User: What chemical problem does this site on a bacterial TIGR04076 family protein pose?

Advisor: It mixes greasy side chains with charges and exposed backbone. A binder must cover the first while finding partners for the polar groups it buries.

User: Here is the target: MTKEVIRKYGERVGYSENELKIFHDGGHRIRQVERLSEASSLYTIEAEVVKACNCNSEHSIGQKFIIDVDGNFITKLCPKRMCVYLTSQLVVPVALINERLSEGLSPNDFHFMRYIRCPDTGVECLGYGEVTLKVQVVKRAKQK

And the starting 71-residue minibinder: SEIAEARRELLEALTEFVERLFRRRGWFNGMSPEDQRELARTEAQQAINNQGLQSAEDYRRAYDDLRAVLQ

The predicted pose of the binder on its target:
């Protein structure tokens, strides 16, 4: 079971046999892949636009960015335009959520990094617009 | 001040978290330990600034969230 997850990962990312051997050394990378595989079957991360004013990328309240626990946007579930400056702010909160899931902590019992702001400061502060995301962990819908 | 001290503690804890994250991910490849910590501190500072925390209690609550994953 554990070896199969790692083998499938190596095939997906294209490791040669030598690279797979190197990847196995140390062990910490194996644990990371195993933990992400387990969490990925159970959860996604949702960043919802809860404030939007004058956004150049035209983000609007109610839009949702859906991210798997591996850090990939699930693009069919995301807005057509995805501002790189806004979405780059998700690196730390996604990492914190990953650590919570890895430690077996309640996925949503946190408040730090719950709300993420676009770096743009708004027209009154010499910027252009404003966007705020609310970040939370959502259980994947189970098929019947 | 109480607020400044609480912020300093949060910054230190978040810097440690970011250092661990980047090291585990291999994102520091080729960087000296000094440069690794400087980059992690910069990222942590920006993340804290993004939050707009106001009171010492706000900073301490954030610190508690980090301690849950740093242990």
């Amino acid at each position: 079971m554990t070896k199969e997850v790692i083998r499938k990962y190596g095939e997906r990312v294209g490791y040669s046999e030598n690279e797979l051997k190197i990847f196995h050394d140390g062990g910490h990378r194996i644990r990371q892949v195993e933990r992400l595989s387990e969490a990925s079957s159970l959860y996604t991360i949702e960043a919802e636009v809860v404030k939007a004013c004058n956004c150049n990328s035209e983000h609007s309240i109610g839009q949702k960015f859906i991210i798997d626990v591996d850090g990939n946007f699930i693009t069919k579930l995301c807005p057509k335009r995805m501002c790189v400056y806004l979405t780059s702010q998700l690196v730390v909160p996604v990492a914190l959520i990953n650590e919570r899931l890895s430690e077996g902590l309640s996925p949503n019992d946190f408040h730090f990094m719950r709300y993420i702001r676009c770096p743009d400061t708004g027209v009154e502060c010499l910027g252009y617009g404003e966007v705020t995301l609310k970040v939370q962990v959502v259980k994947r819908a189970k098929q019947k | 001040s109480e607020i400044a001290e609480a912020r300093r503690e949060l910054l230190e804890a978040l810097t440690e978290f970011v250092e661990r994250l980047f090291r585990r991910r291999g994102w520091f490849n080729g960087m000296s330990p000094e440069d690794q910590r400087e980059l992690a501190r910069t990222e942590a500072q920006q993340a804290i600034n993004n939050q707009g925390l106001q009171s010492a209690e706000d900073y301490r609550r954030a610190y508690d969230d980090l301690r849950a994953v740093l242990q």

Advisor: All structures and binding changes discussed here are computational predictions, not observations.

User: What does L10I do in the binder's first helix?

Advisor: Computed binding goes down. L10 only grazes target F112, and the isoleucine version has no reliable pose. Branching near the backbone may disturb the helix, but the contacts cannot say. The start remains the current lead.

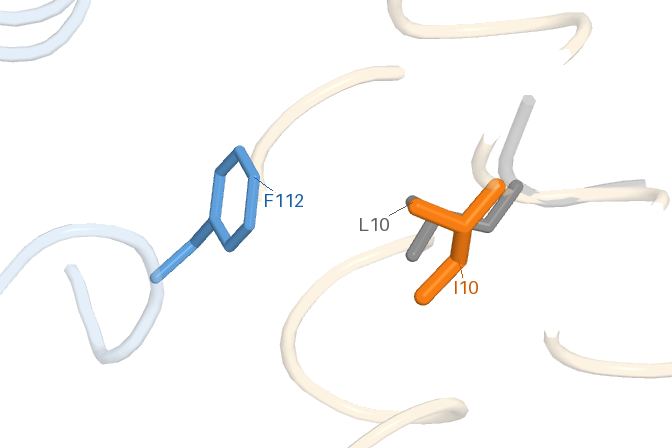
L10I near target F112, with the old side chain gray, the new one orange and the target blue. Each close-up shows one of several predicted models, with close polar atoms joined by dashes; a bond that most other predictions lack is treated as absent in the text.

User: And L14F/N50Q?

Advisor: The predicted effect is negative. Originally, L14 rests on target F112, while N50 in helix 2 hydrogen-bonds with target R117. This candidate cannot be placed confidently, leaving the cause unclear.

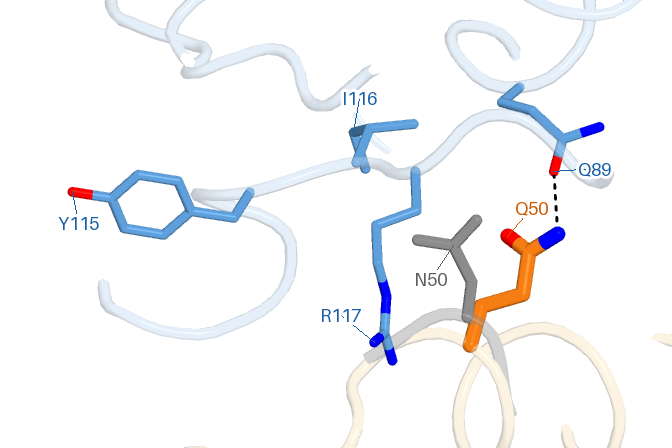
N50Q with target Q89, Y115, I116 and R117.

User: What about L21Y/A56P?

Advisor: Predicted affinity is much higher. L21 touches target A95; tyrosine keeps that contact and reaches target N98, adding packing and a hydrogen bond. Binder F22 and A47 also settle against target V91 and V92. Position 56, in helix 3, makes no lasting contact either way. Tyrosine's ring and hydroxyl plausibly suit this partly polar patch, though proline may contribute. Both changes enter the current lead.

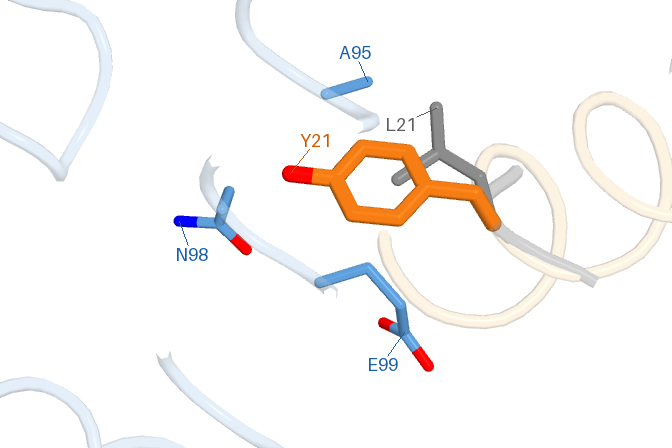
L21Y with target A95, N98 and E99.

User: How does E43I fare in helix 2?

Advisor: Computed binding goes up, making this the current lead. The glutamate has no stable target partner, whereas isoleucine brushes target V92, and binder Q46 gains a hydrogen bond to target Q89. Removing a charge beside a greasy patch may matter more than the light contact itself.

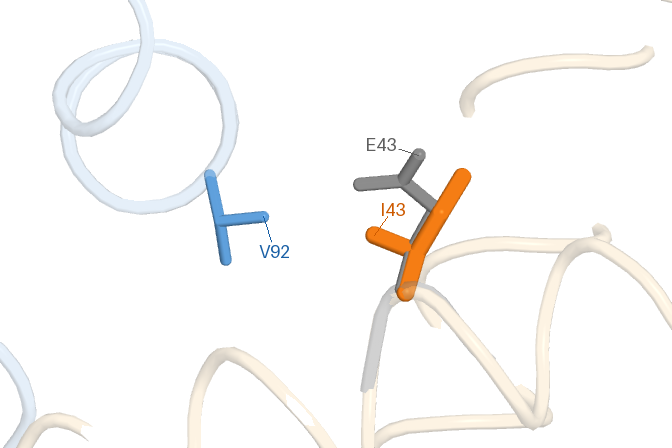
E43I beside target V92.

User: And N50Q alone?

Advisor: Predicted affinity is essentially unchanged, so the current lead stays. N50 lies against target R117 and hydrogen-bonds with it through both residues' backbones. The longer glutamine keeps the bond to R117's backbone and reaches target Q89, but the other R117 contacts go, as does binder A47's contact with target V92. It looks like an even trade, and casts suspicion on L14F in the earlier pair, although the background differs.

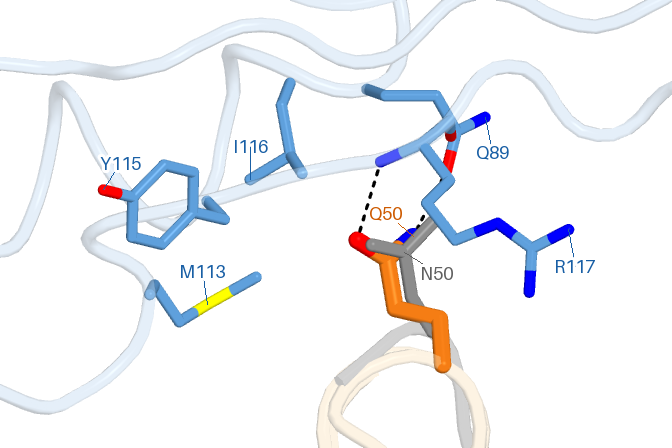
N50Q with target Q89, M113, Y115, I116 and R117.

User: What about its neighbor, N49Q?

Advisor: Computed binding holds steady. Either amide merely skims target R117, so the extra length seems to offer nothing. N49 stays.

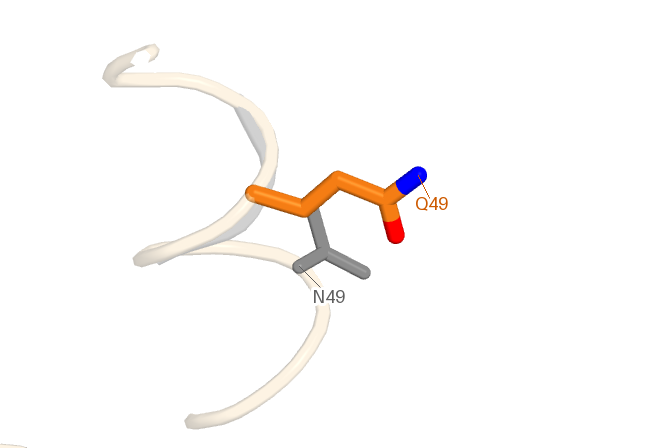
N49Q, with no target residue near enough to draw.

User: What happens with F17L/Y21M?

Advisor: Predicted affinity is far lower, and the pair is dropped. F17 spans target A95, L96 and E99; leucine misses A95. Methionine at 21 touches all three but gives up target N98. Binder F22, Q46 and V69 also lose contacts, although R20 gains a salt bridge to target E103. Flexible aliphatic chains probably cover this helix less well than the two rings.

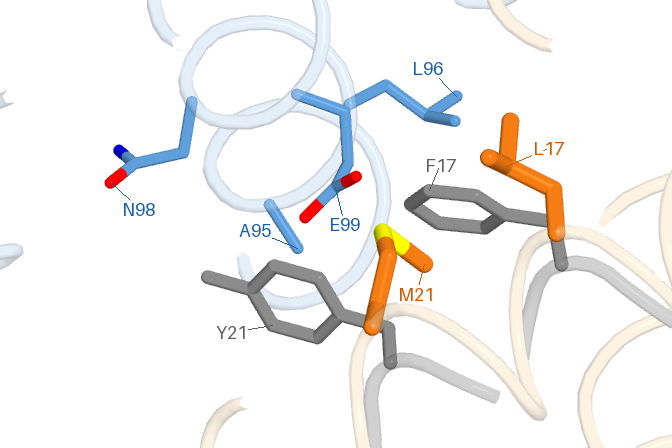
Y21M and F17L with target A95, L96, N98 and E99.

User: And F22L/L66I?

Advisor: Computed binding goes down, so neither is kept. The smaller leucine at 22 loses target V91. In helix 3, isoleucine retains L66's contact with target F112 and adds L96. However, the hydrogen bonds from binder Y21 to target N98 and binder Q46 to target Q89 disappear. The missing ring may loosen that edge.

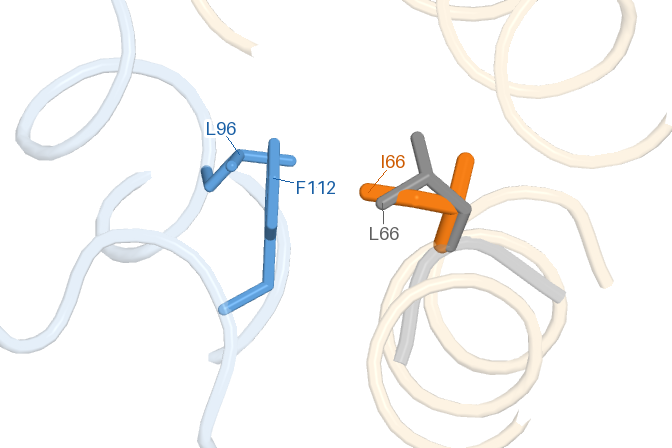
L66I with target L96 and F112.

User: What does R24K/N50Q do?

Advisor: The predicted effect is neutral, leaving the current lead in place. Lysine preserves R24's salt bridge to target E99, and Q50 again bonds to target Q89 and R117's backbone. Binder R20 loses its own bridge to E99, and A47 leaves target V92. One positive partner for E99 may suffice here.

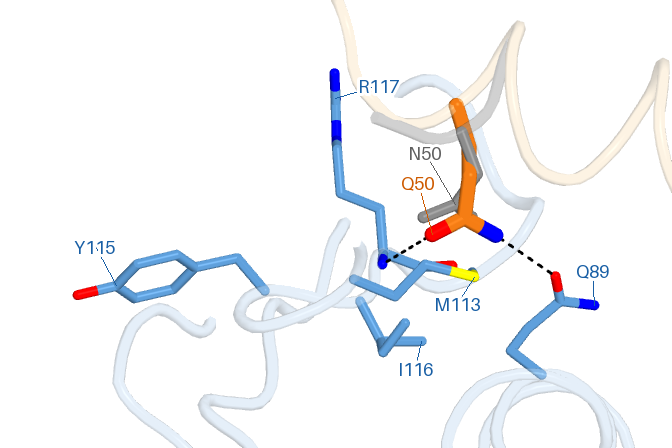
N50Q alongside target Q89, M113, Y115, I116 and R117.

User: And R20A/N50E?

Advisor: Computed binding goes down sharply, and the candidate is discarded. Alanine cannot bridge to target E99. Glutamate at 50 loses the hydrogen bonds with target R117 and only brushes it and Q89, while binder Q46 and A47 lose their contacts. Unlike an amide, a carboxylate cannot donate a hydrogen bond to backbone, which may explain part of the fall.

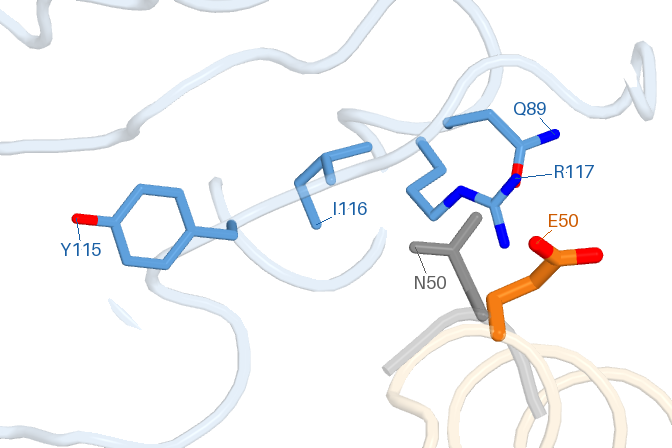
N50E with target Q89, Y115, I116 and R117.

User: How about F17L/L66M?

Advisor: The predicted effect is strongly negative, so the current lead stands. L17 still touches target A95, L96 and E99, and M66 adds L96 to F112. Binder R20 gains a bridge to target E103, but Y21 loses its bond to target N98 while picking up E99, and binder R24 approaches the like-charged target R35. Both candidates carrying F17L do badly, suggesting that the ring's bulk matters, though neither isolates it.

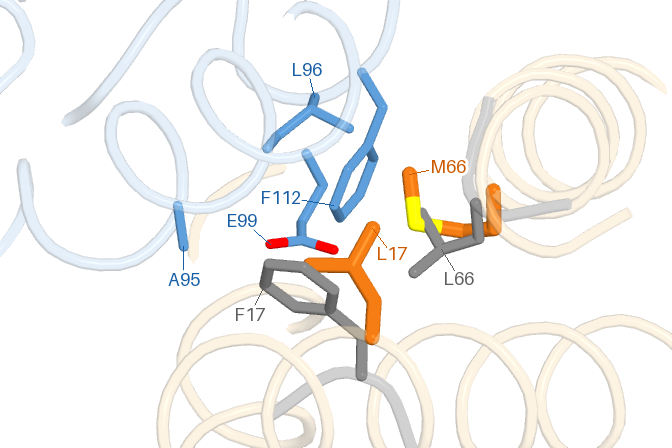
F17L and L66M with target A95, L96, E99 and F112.

User: What about R24Q/Q51N?

Advisor: Predicted affinity is much lower, and both are left behind. Position 24 swaps its salt bridge to target E99 for a backbone hydrogen bond to target H28. In helix 2, Q51 bonds to the backbone of target M113 and Y115; asparagine still touches target F112 and M113 but appears too short for those bonds. Binder N50's bonding rearranges too, and Q46 loses target Q89. Either change could be costly.

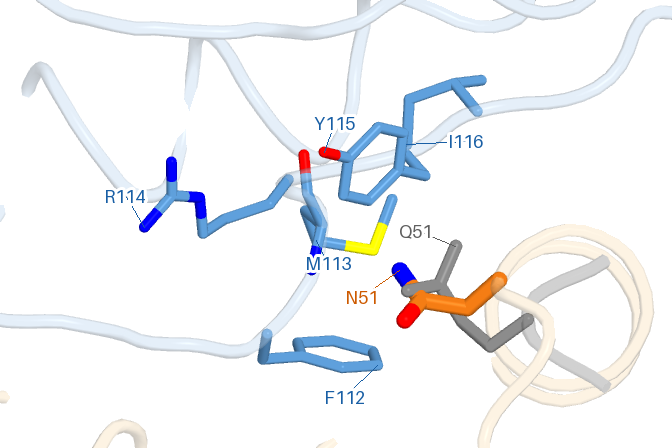
Q51N with target F112, M113, R114, Y115 and I116.

User: And D58E/L66I?

Advisor: Computed binding goes up, and this becomes the current lead. Position 58 in helix 3 has no persistent target contact with either acid. I66 again adds target L96 to F112, this time with binder F22 intact. That packing may help, but M66 also reaches L96 in a poor candidate, and glutamate could stabilize the helix, so the credit is unresolved.

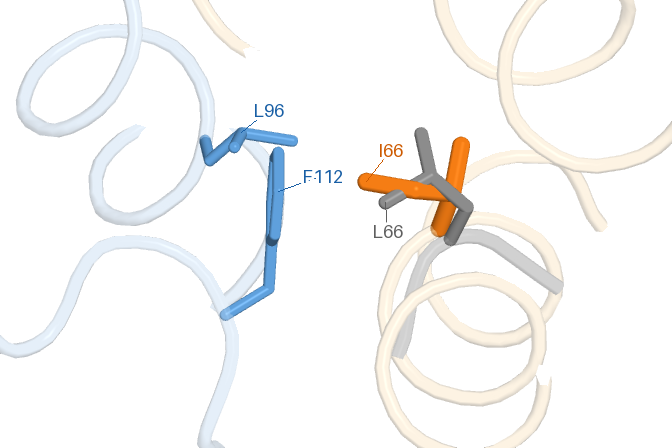
L66I beside target L96 and F112.

User: What does N29S/N50Q bring?

Advisor: Predicted affinity stays about level, so it is not adopted. Loop position 29 engages the target with neither side chain. Q50 keeps the hydrogen bonds with target R117 and adds Q89. Binder I48 gains target F112, perhaps offsetting the loss of R20's salt bridge and A47's contact with target V92.

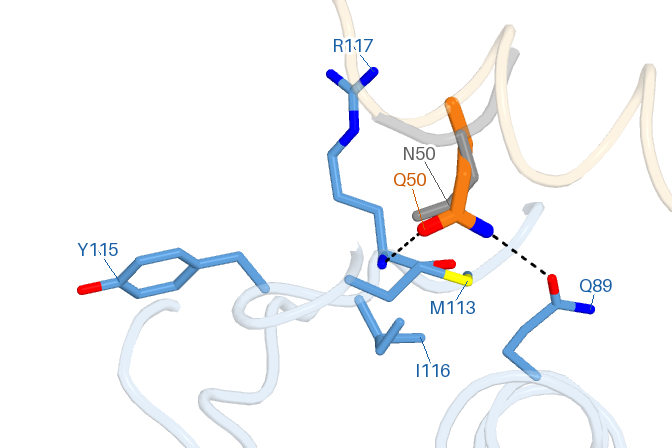
N50Q near target Q89, M113, Y115, I116 and R117.

User: And N49Q/N50Q together?

Advisor: The predicted effect is negligible, and the current lead remains. Position 49 still only grazes target R117. Q50 bonds to target Q89 and R117 and leans on I116, but binder A47 again loses target V92. More contacts need not mean a better fit.

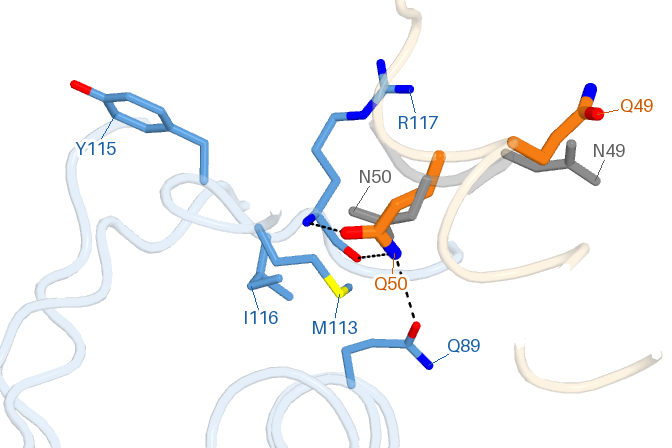
N50Q and N49Q with target Q89, M113, Y115, I116 and R117.

User: What about Q46G/N50Q?

Advisor: Computed binding hardly moves, so this pair is not carried forward. Glycine removes Q46's hydrogen bond to target Q89, while Q50 supplies one and contacts target I116 and R117. The new glutamine may be standing in for the lost one.

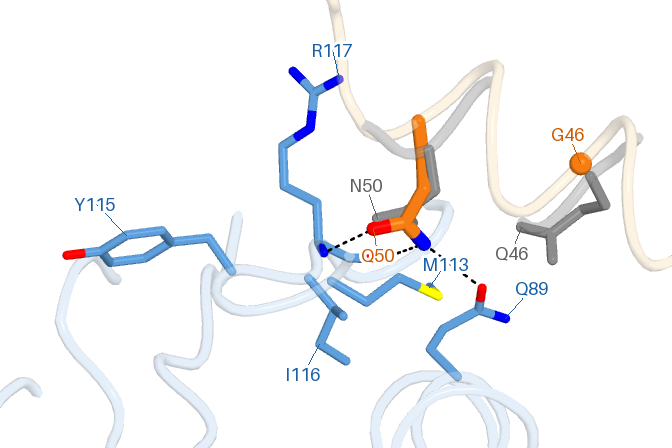
N50Q and Q46G with target Q89, M113, Y115, I116 and R117.

User: Which design is best overall?

Advisor: The one carrying L21Y/E43I/A56P/D58E/L66I, with a confidently modelled interface and predicted affinity far higher than the start's.

Its sequence is: SEIAEARRELLEALTEFVERYFRRRGWFNGMSPEDQRELARTIAQQAINNQGLQSPEEYRRAYDDIRAVLQ

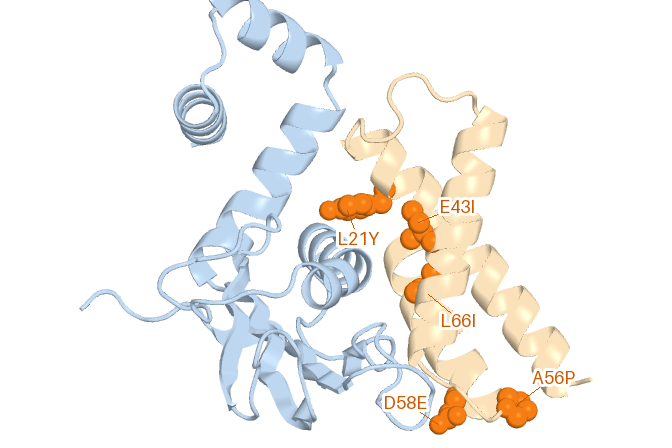
The final complex, with the target pale blue, the binder pale orange and changed side chains as orange spheres.

User: So what does this target want from a binder?

Advisor: The predictions favor broad hydrophobic cover edged with well-placed polar groups. Binder L14, A62 and I66 surround target F112. Aromatic F17, Y21 and F22 cover the target helix from V91 to E99, with tyrosine bonding to N98, and isoleucine beats glutamate at binder position 43.

Target E99 appears to want a positive partner, supplied by binder R20 and R24. Exposed target backbone is met by binder D65, the full length of Q51, and an amide at 50, either asparagine or glutamine.

The predictions argue against L10I and, less directly because these changes come in pairs, against enlarging L14, removing the aromatic rings, neutralizing R20 or R24, shortening Q51 or placing an acid at 50.